The target is molybdopterin-guanine dinucleotide biosynthesis protein B from Gracilibacillus, possibly a single domain of it. The site comprises exposed strand edges, the neighbouring loops and a leucine-rich helix, and a 90-residue minibinder meets it with two strands and a helix of its own. All structures and binding outcomes described here come from computational prediction, and none is measured.

Target sequence: MVKMYVVQVVGYKNSGKTTFISRWIEYLMSKDYQVATIKHHGHGGEPDQIQETDSYQHFESGAKLTTVIGENQLLITADKNKLPLKTLLLLYQSLDIDIVIMEGYKQIPLPKIVMLKNAKDPLLEEVENVKYVYRENAEQLFNEVETSWDDFEFEKIKTFL

Starting binder sequence: MSDYVILAVDENGNPTFYGDDAPSLSDDPDDFDVILAIIAAYRLKLALDRGEDTSAIVEQLREAAAGVDLEGEIGPEEIEELFRRAEEQQ

The predicted pose of the binder on its target:
């Protein structure tokens, strides 16, 4: 059974969090990992909710689940109660995802990397379960995390959910 | 706008979830197999288009679709065509 790992990346606005995650995904894909992501609405990268699609019109009319297949992506829009975090992670596990990167949600105490822009930022005092602090040299950190995936094993951290 | 969530699967088959506030802590799975089948079907199409190995994805889709009624853009006819393409590849 291939294990799934879940890593939070937290940081204040403009900490470079999104760029770090994008580079990390590219790195992991180059090593044939299957990667999935969890983000907030409005924190960048979100697909446009285009009113002119038939699926969006069906959702506006009360459909509980809608699907749009575009040239470059699949979009599923759902009632927020259909994919609670635990269900989402179980879904990713069933898709044989290796690595889940969760951007933000610092109040959730999953094992995390903290992005510090300034050494004086109090973020380390505001969060729990910090495994790494990123300051520089992203690829070095990517390699370090890779040697210690055990800290992020989904089956061990499920109890926090 | 915050009444919904989005699950996007990009051209590499990588899912990204977009949600609001803190993710729900409910463990009441609803439509799990439907969503799984939709994503697996899309990822199967991507793998077929690239000539990649499809065996694991075919099993995911077969299991997820077995107990659900799929409608909309990915329905029974589309799924059967994906299965046919996968068999032709073997």
């Amino acid at each position: 059974m291939v294990k799934m790992y879940v890593v939070q990346v937290v940081g204040y606005k403009n900490s470079g969090k999104t760029t770090f995650i994008s580079r990390w995904i590219e790195y992991l894909m180059s090593k044939d990992y299957q990667v999935a992501t969890i983000k907030h609405h409005g924190h960048g990268g979100e697909p446009d909710q285009i009113q002119e699609t038939d699926s969006y019109q069906h959702f506006e009319s009360g459909a509980k689940l809608t699907t749009v297949i575009g040239e470059n992506q699949l979009l599923i829009t759902a009632d927020k109660n259909k994919l609670p975090l635990k269900t989402l992670l179980l879904l990713y596990q069933s898709l044989d995802i290796d690595i889940v990167i969760m951007e933000g949600y610092k109040q959730i105490p999953l094992p995390k990397i903290v992005m510090l822009k300034n050494a004086k930022d109090p973020l380390l005092e505001e969060v729990e379960n910090v495994k790494y602090v990123y300051r520089e040299n992203a690829e070095q950190l990517f390699n370090e995390v890779e040697t210690s995936w055990d800290d992020f094993e989904f089956e061990k951290i499920k109890t926090f959910l | 706008m915050s009444d919904y969530v989005i699950l996007a699967v990009d051209e590499n088959g990588n899912p990204t979830f977009y949600g609001d506030d803190a993710p729900s802590l409910s463990d009441d799975p609803d439509d799990f197999d439907v969503i799984l089948a939709i994503i697996a079907a899309y990822r199967l199409k991507l793998a077929l288009d690239r000539g990649e190995d499809t065996s694991a994805i075919v099993e995911q889709l077969r299991e997820a679709a077995a107990g659900v009624d799929l409608e909309g853009e990915i329905g029974p006819e589309e799924i059967e065509e994906l299965f046919r393409r996968a068999e032709e590849q073997q």

Each round edits the binder and is compared with the parent, the best design up to that point.

Round 1 makes I38V in the binder's first helix, where Ile38 rests against target Leu74 and Ile76. Predicted affinity, with the parent as reference, is roughly maintained, and the parent stays. Valine reaches both partners, which suggests that a slightly smaller branched side chain can serve this hydrophobic patch.

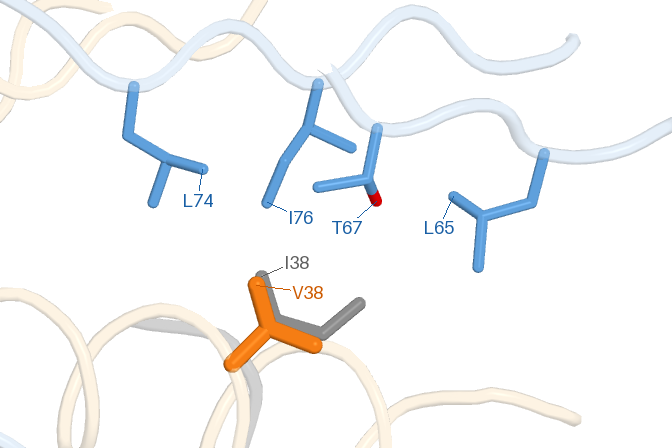
I38V beside target Leu74 and Ile76, with the old side chain in gray, the new one in orange and target residues in blue. Each close-up shows one of several predicted models, with close polar atoms joined by dashes; a bond that most other predictions lack is treated as absent in the text.

Round 2 makes G19S in the second strand, where Gly19 forms backbone hydrogen bonds with target Lys39 and His41. The variant is predicted to lose affinity and is dropped. Serine keeps those bonds and adds one to target Tyr105, while binder Pro23 loses target Ile108 and binder Asp31 loses its salt bridge to target Lys82. A side chain here may disturb the loop that follows.

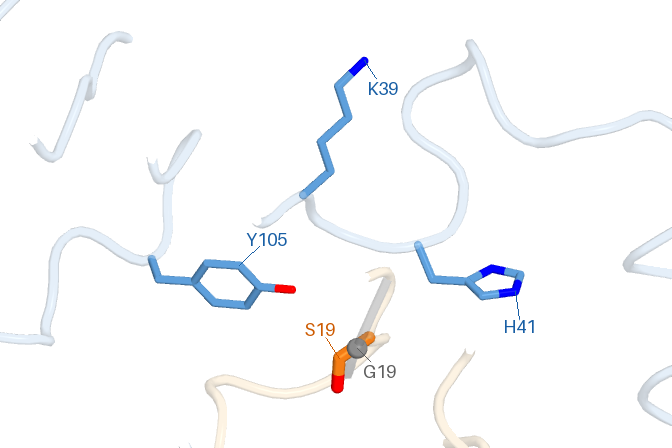
G19S with target Lys39, His41 and Tyr105.

Round 3 makes V5T+A8R+D10N+D20I. In the first strand, Val5 pairs with the backbone of target Ala78 and contacts Lys80 and Leu83, while Ala8 and Asp10 skim the target around Gln73. Loop residue Asp20 lies loosely by target His40, His41 and Tyr105. The variant is classed as strongly affinity-lowering in the prediction and is discarded. Arg8 hydrogen-bonds to target Gln73 and the Ile20 backbone to target His40, but Thr5 loses target Leu83. A polar group in that hydrophobic spot could be costly, although the edits cannot be separated.

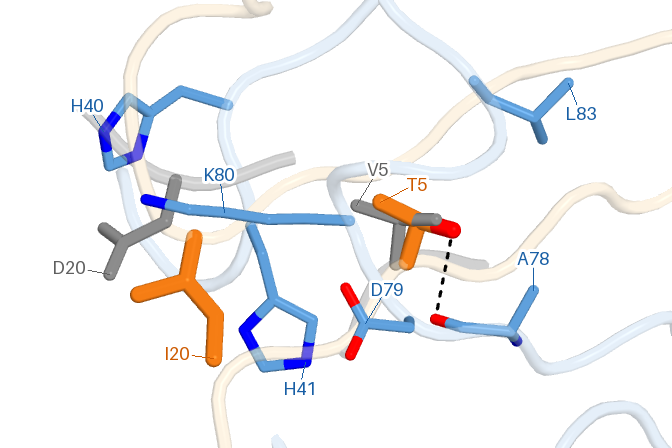
V5T and D20I with target His40, His41, Ala78, Lys80 and Leu83.

Round 4 makes G19R, again at the glycine bonded to target Lys39 and His41. The edit is likely a large setback for predicted binding and is not kept. Arginine retains the strand pairing and reaches target Leu83, Leu88 and Tyr105, yet binder Leu7 loses target Tyr92 and the Asp31 salt bridge again disappears. Since serine costs something and arginine more, the position probably has little room, particularly for a charge among leucines.

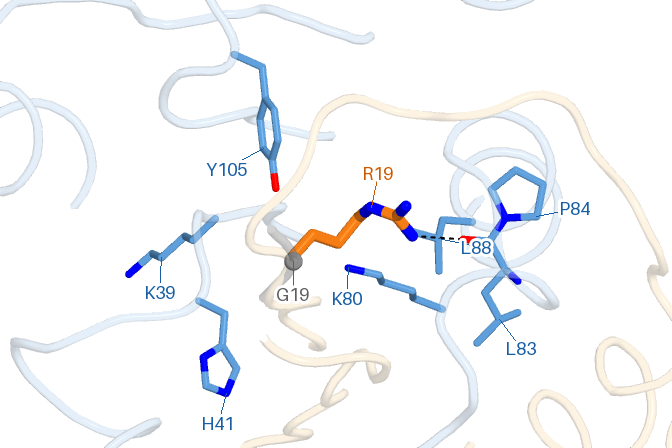
G19R with target Lys39, His41, Leu83, Leu88 and Tyr105.

Round 5 makes Y18I in the second strand. Tyr18 lies across target Lys39, Gly45, Glu46 and Pro47 and hydrogen-bonds to the Gly45 backbone. Computed affinity decreases relative to the parent, which is retained. Isoleucine contacts only target Lys39 and His41. The long ring and its hydroxyl appear necessary to reach the target loop beyond them.

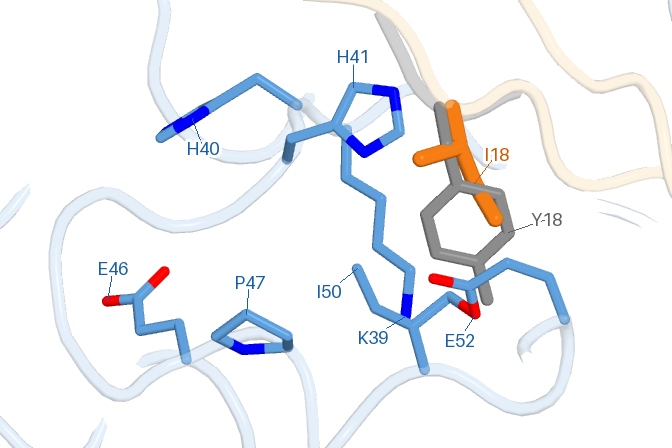
Y18I with target Lys39, His41, Glu46 and Pro47.

Round 6 makes N12D+A22P+D30S+E78Y. Among the loop residues, Asn12 touches target Met29, Ala22 grazes target Tyr105 and Gln107, and Asp30 forms a salt bridge with target Lys82. Glu78, in the fourth helix, has no lasting partner. The variant is expected to gain affinity and becomes the parent. Asp12 keeps its contact, Pro22 settles against target Tyr105, and Tyr78 reaches target Ile69. Ser30 gives up the salt bridge, as does neighbouring Asp31. Added nonpolar contact and a stiffer loop may outweigh those ion pairs, but no single edit can be credited.

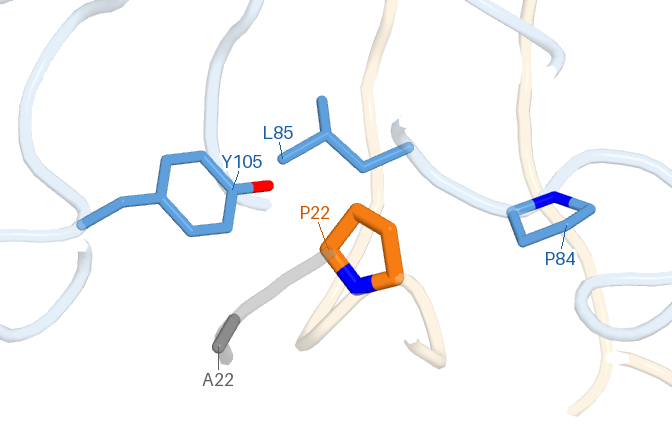
A22P with target Pro84, Leu85 and Tyr105, the old binder laid onto the new pose.

Round 7 makes S24P at a loop serine with no consistent target contact in this parent. The prediction marks the variant as affinity-lowering, and it is set aside. Proline finds no partner either, so direct contacts do not explain the result. In the starting design, however, the Ser24 backbone bonds with target Leu85, and proline, which is rigid and lacks an amide hydrogen, may hinder that arrangement.

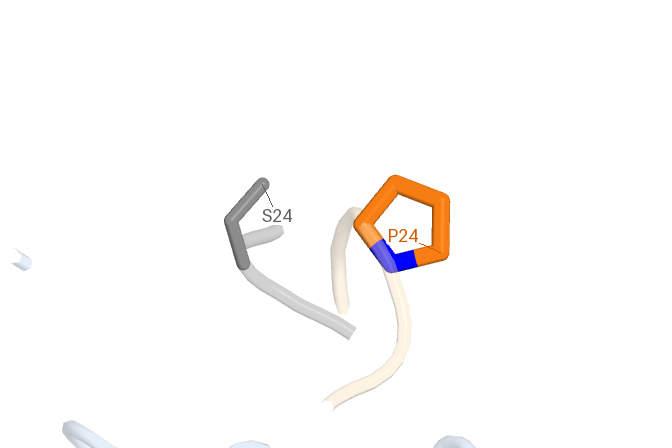
S24P, with no target residue near enough to be drawn.

Round 8 makes T16V+F17Y+I39K+E73D. In the second strand, Thr16 contacts target Thr37 and Lys39, and Phe17 pairs with their backbones while its ring sits among target Ile38, Leu83 and Leu88. Helical Ile39 touches target Ile76 and Leu95, and Glu73 touches target Val68 and Ile69. The combination is likely a severe setback for modelled binding and is rejected. The variant cannot be placed reliably, so its contacts are unknown. Putting a hydroxyl at 17 and a charge at 39 into hydrophobic surroundings is a plausible cause.

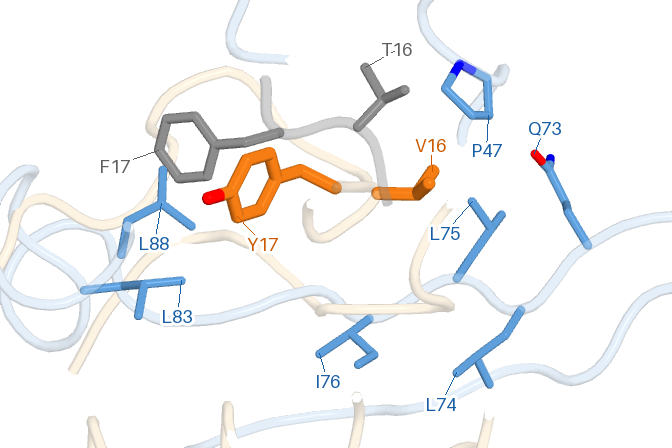
F17Y and T16V with target Leu75, Ile76, Leu83 and Leu88, the variant laid onto the earlier design's pose.

Round 9 makes I6L+Y18E+Y42H+Q60W. Ile6 contacts target His41, Glu46 and Gln49, and Tyr18 spans target Lys39 and the Gly45 loop. In the helices, Tyr42 leans on target Gln73 and Leu74, and Gln60 bonds to the backbone of target Ser94. Predicted affinity falls sharply, and the parent stands. Leu6 shifts to target Ile50 and Leu75, His42 keeps its partners, and Trp60 meets target Leu95. Glu18 forms a salt bridge with target Lys39 but abandons the loop. That loss echoes Y18I, though the other edits may contribute.

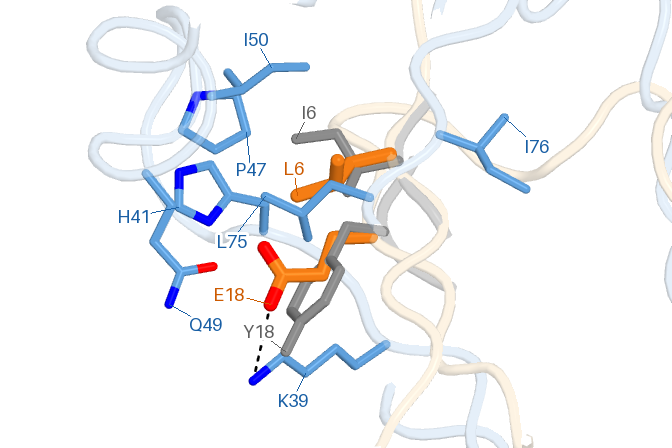
Y18E and I6L with target Lys39, His41, Pro47, Ile50 and Leu75.

Round 10 makes D31L at the start of the first helix. Asp31 lies against target Leu65 and Lys82, with a backbone hydrogen bond to the latter. The variant is predicted to gain affinity and replaces the parent. Leucine keeps both neighbours without that bond, and binder Leu25 now reaches target Ile108. A nonpolar side chain probably suits Leu65 and the aliphatic stem of Lys82 better than a carboxylate that no longer makes a salt bridge.

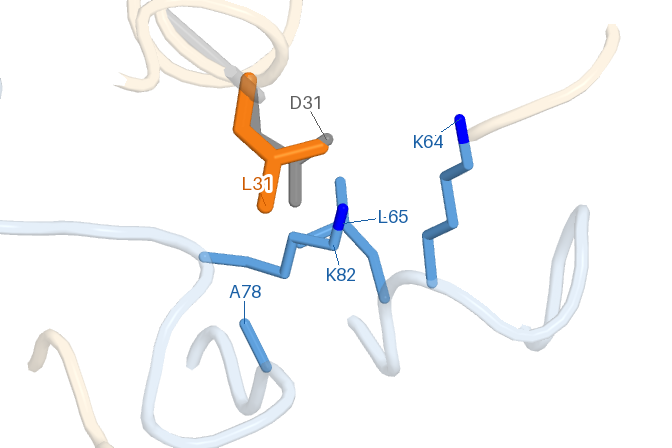
D31L with target Lys64, Leu65, Ala78 and Lys82.

Round 11 makes Y18L+V34Y+G72A+Y78V. Tyr18 holds the target's Gly45 loop, Val34 in the first helix touches target Leu65, Gly72 has no regular contact, and Tyr78 covers target Gln57 and Ile69. The variant is computed to be strongly affinity-lowering and is not carried forward. No dependable binding mode emerges. Removing Tyr18 is unfavorable even alone, and crowding at 34 or a shorter reach at 78 could add to the cost.

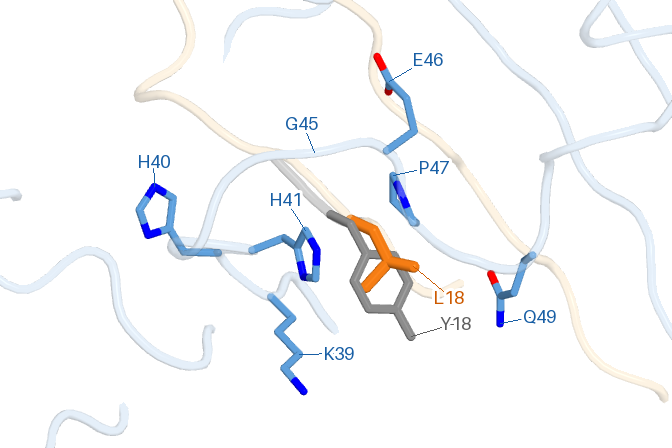
Y18L with target Lys39, His41, Gly45, Glu46 and Pro47.

Round 12 makes N14E+D28N+K45A+I74L. Asn14 brushes target Met29, Gln34 and Val35. Loop residue Asp28 forms a salt bridge with target Lys82 and contacts Pro84 and Thr87. In the helices, Lys45 bonds to the backbone of target Glu71, and Ile74 sits against target Phe59, Thr67 and Ile69. The set is likely a major setback for predicted affinity and is dropped. The modelled complex is too uncertain to yield contacts. The edits remove the charge at 28 and the hydrogen-bond donor at 45 and reshape 74, and any of these could matter.

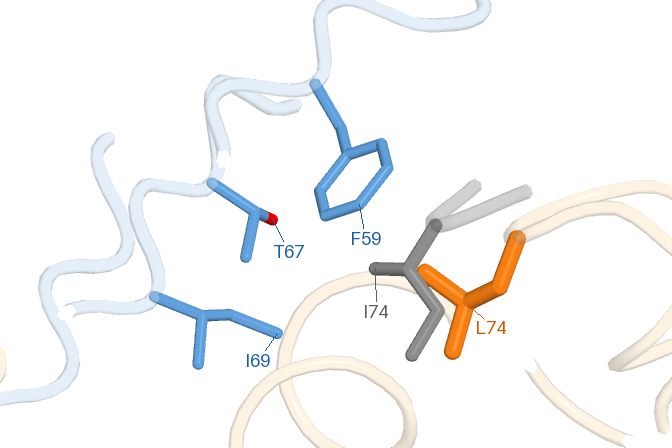
I74L with target Phe59, Thr67 and Ile69, the variant laid onto the earlier design's pose.

Round 13 makes V5W, at the valine that pairs with target Ala78 and touches Lys80. Modelled affinity is about level with that of the parent, which stays. Tryptophan preserves the pairing, spreads over target Leu65, Ile76, Lys82 and Leu83, and bonds to the backbone of target Asn81. There seems to be room for a large ring, but small losses elsewhere, such as binder Tyr4 leaving target Thr77, may offset the extra contact.

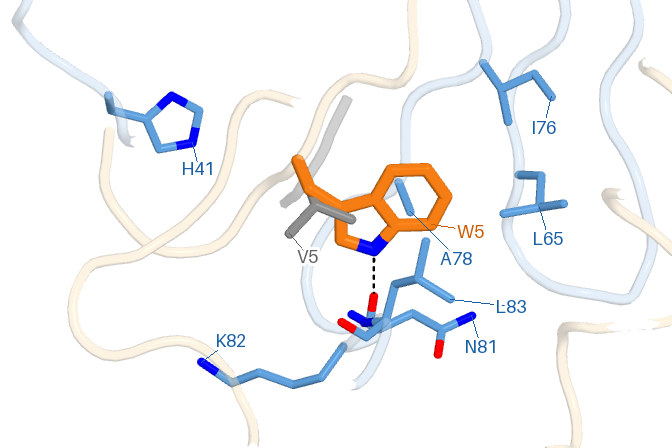
V5W with target Leu65, Ile76, Ala78, Asn81, Lys82 and Leu83.

Round 14 makes D3Q+Y4Q+D10S+G75L. Asp3 pairs with the backbone of target Lys80, and Tyr4 contacts target His41 and Thr77, with a backbone hydrogen bond to the histidine. Asp10 and Gly75 only graze target Asn72 and Phe59, respectively. The variant is expected to lose affinity and is discarded. Gln3 keeps its pairing and Leu75 makes firmer contact with target Phe59, while Gln4 loses target His41. That loss may contribute, but it is not tested in isolation.

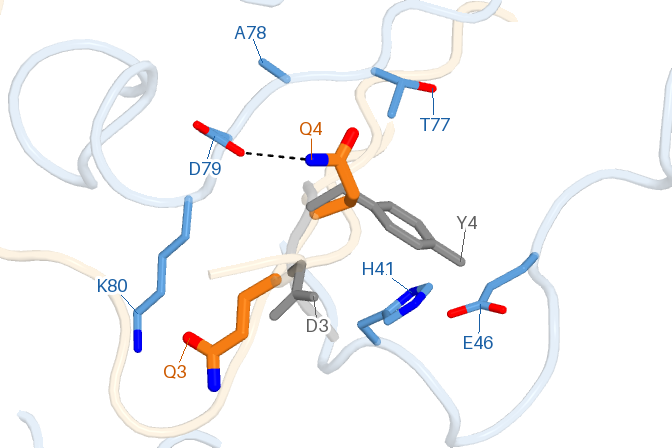
Y4Q and D3Q with target His41, Thr77, Ala78 and Lys80.

Round 15 makes I39L+L46Q+E73D+I74H. In the first helix, Ile39 touches target Leu95 and Leu46 is marginally near target Glu71. In the third, Glu73 hydrogen-bonds to target Ser61 and Ile74 occupies the target patch of Phe59, Thr67 and Ile69. The variant is predicted to be affinity-lowering and is not adopted. Leu39 keeps its partner and Gln46 has none, while Asp73 and His74 both lose theirs. A shorter acid and a more polar neighbour probably loosen the third helix from the target.

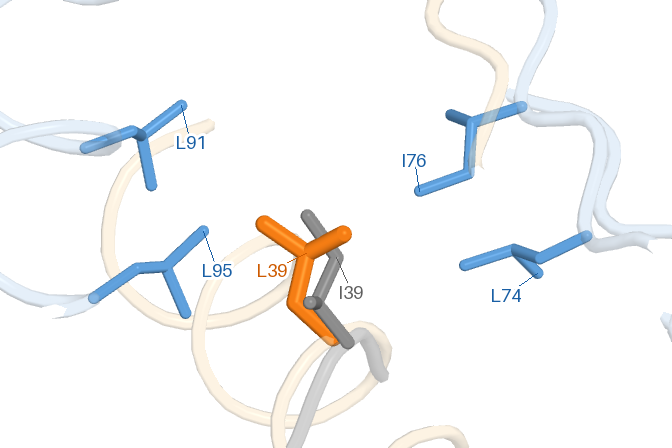
I39L with target Leu74, Ile76, Leu91 and Leu95.

Round 16 makes S26A, at a loop serine in slight contact with target Asn81 and Pro84. The edit is likely a wash for predicted binding, and the parent remains. Alanine rests against the target proline, and the hydroxyl appears dispensable at this edge of the interface.

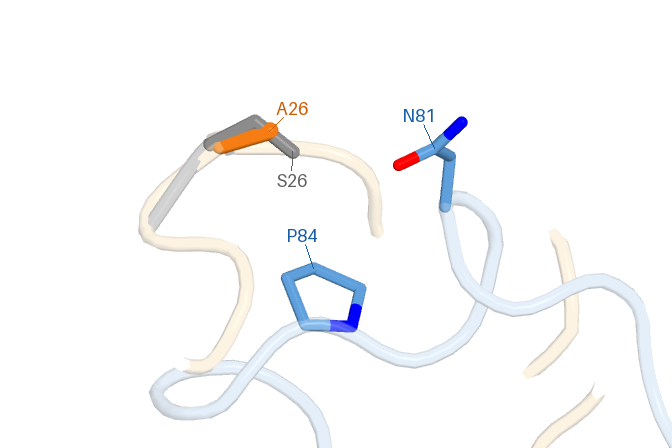
S26A with target Asn81 and Pro84.

Round 17 makes Y4H+V5F+D12N+L31F. Tyr4 contacts target His41 and Thr77, Val5 target Ala78 and Lys80, Asp12 target Met29, and Leu31 target Leu65 and Lys82. Computed affinity is essentially maintained, with no change of parent. His4 keeps the backbone bond to target His41, Phe5 reaches target Ile76 and Leu83, Asn12 keeps its contact, and Phe31 adds target Ala78. Binder Asp28 loses its salt bridge. Aromatic rings at 5 and 31 seem to be accommodated, though opposing effects could be cancelling.

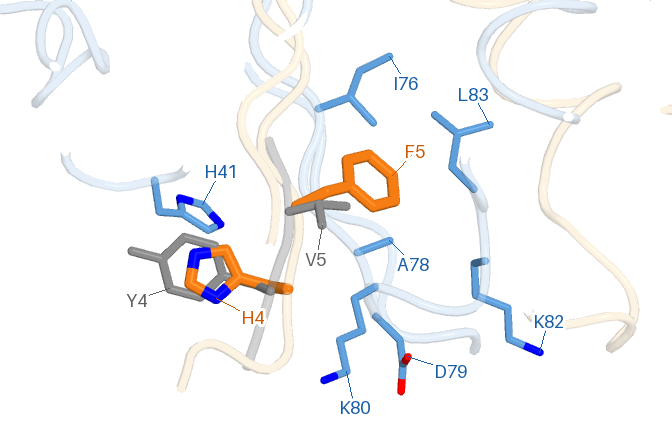
V5F and Y4H with target His41, Ile76, Ala78, Asp79 and Leu83.

Round 18 makes Y4R+N14R+S24D+R50K. Tyr4 lies by target His41 and Thr77, and Asn14 lightly meets target Met29, Gln34 and Val35. Ser24 now touches target Pro84 and pairs with the Leu85 backbone, while Arg50 has no stable partner. The variant is predicted to keep about the affinity of the parent, which is retained. Arg4 leaves target His41 but forms a salt bridge with Asp79 and hydrogen bonds to Thr77 and the Lys64 backbone. Arg14 lies on target Met29 and Val35, Asp24 preserves the backbone pairing, and Lys50 stays clear. The new polar bonds at 4 may compensate for the lost histidine contact.

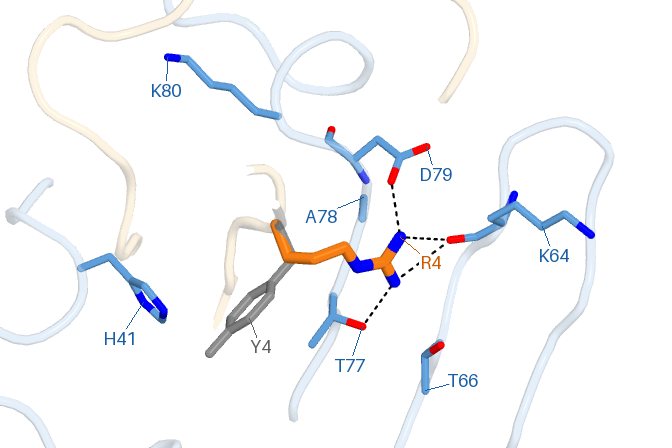
Y4R with target His41, Lys64, Thr77 and Asp79.

The best design overall is the parent established in round 10, which carries N12D+A22P+D30S+D31L+E78Y. It is predicted to bind far better than the starting design, and its interface is modelled with confidence.

Final binder sequence: MSDYVILAVDEDGNPTFYGDDPPSLSDDPSLFDVILAIIAAYRLKLALDRGEDTSAIVEQLREAAAGVDLEGEIGPEYIEELFRRAEEQQ

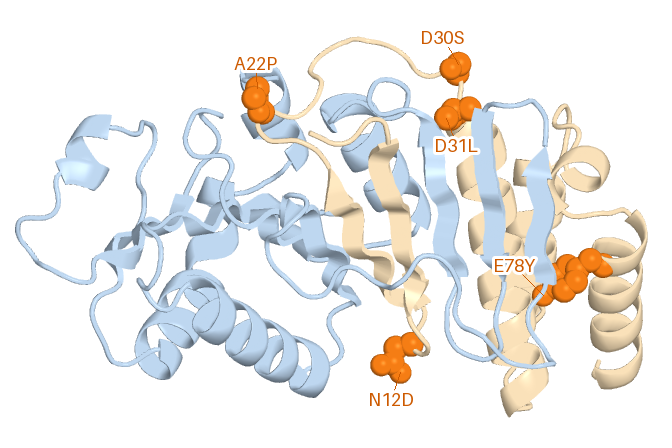
The whole final complex, with the target in pale blue, the binder in pale orange and side chains that differ from the start as orange spheres.

The predictions favor a binder that pairs with the target along both of its strands: binder residues 3 to 11 with the target stretch from Asn72 to Lys80, and binder residues 15 to 19 with target Thr37, Lys39 and His41. The clearest preferences are glycine at binder position 19 and tyrosine at 18, which reaches the target's Gly45 loop. Binder Phe17, Phe32, Ile35, Leu36, Ile38 and Ile39 cover the hydrophobic surface around target Ile76, Leu83, Leu91 and Leu95, and position 31 does better with leucine than aspartate beside target Leu65. Evidence from combined edits also supports Pro22 by target Tyr105, Ile74 and Tyr78 over target Ile69, and the polar contacts of binder Asp28, Lys45 and Glu73.

Binder position 5 accepts valine or an aromatic ring, 38 accepts valine, and 26 accepts alanine, all without predicted gain. The changes to avoid are a side chain at 19, replacement of Tyr18, proline at 24 and, less certainly, polar or charged groups at 5, 17, 39 and 74. Extra contacts alone do not raise predicted affinity, and the edits that fare best match the local chemistry while leaving the strand pairing and hydrophobic core in place.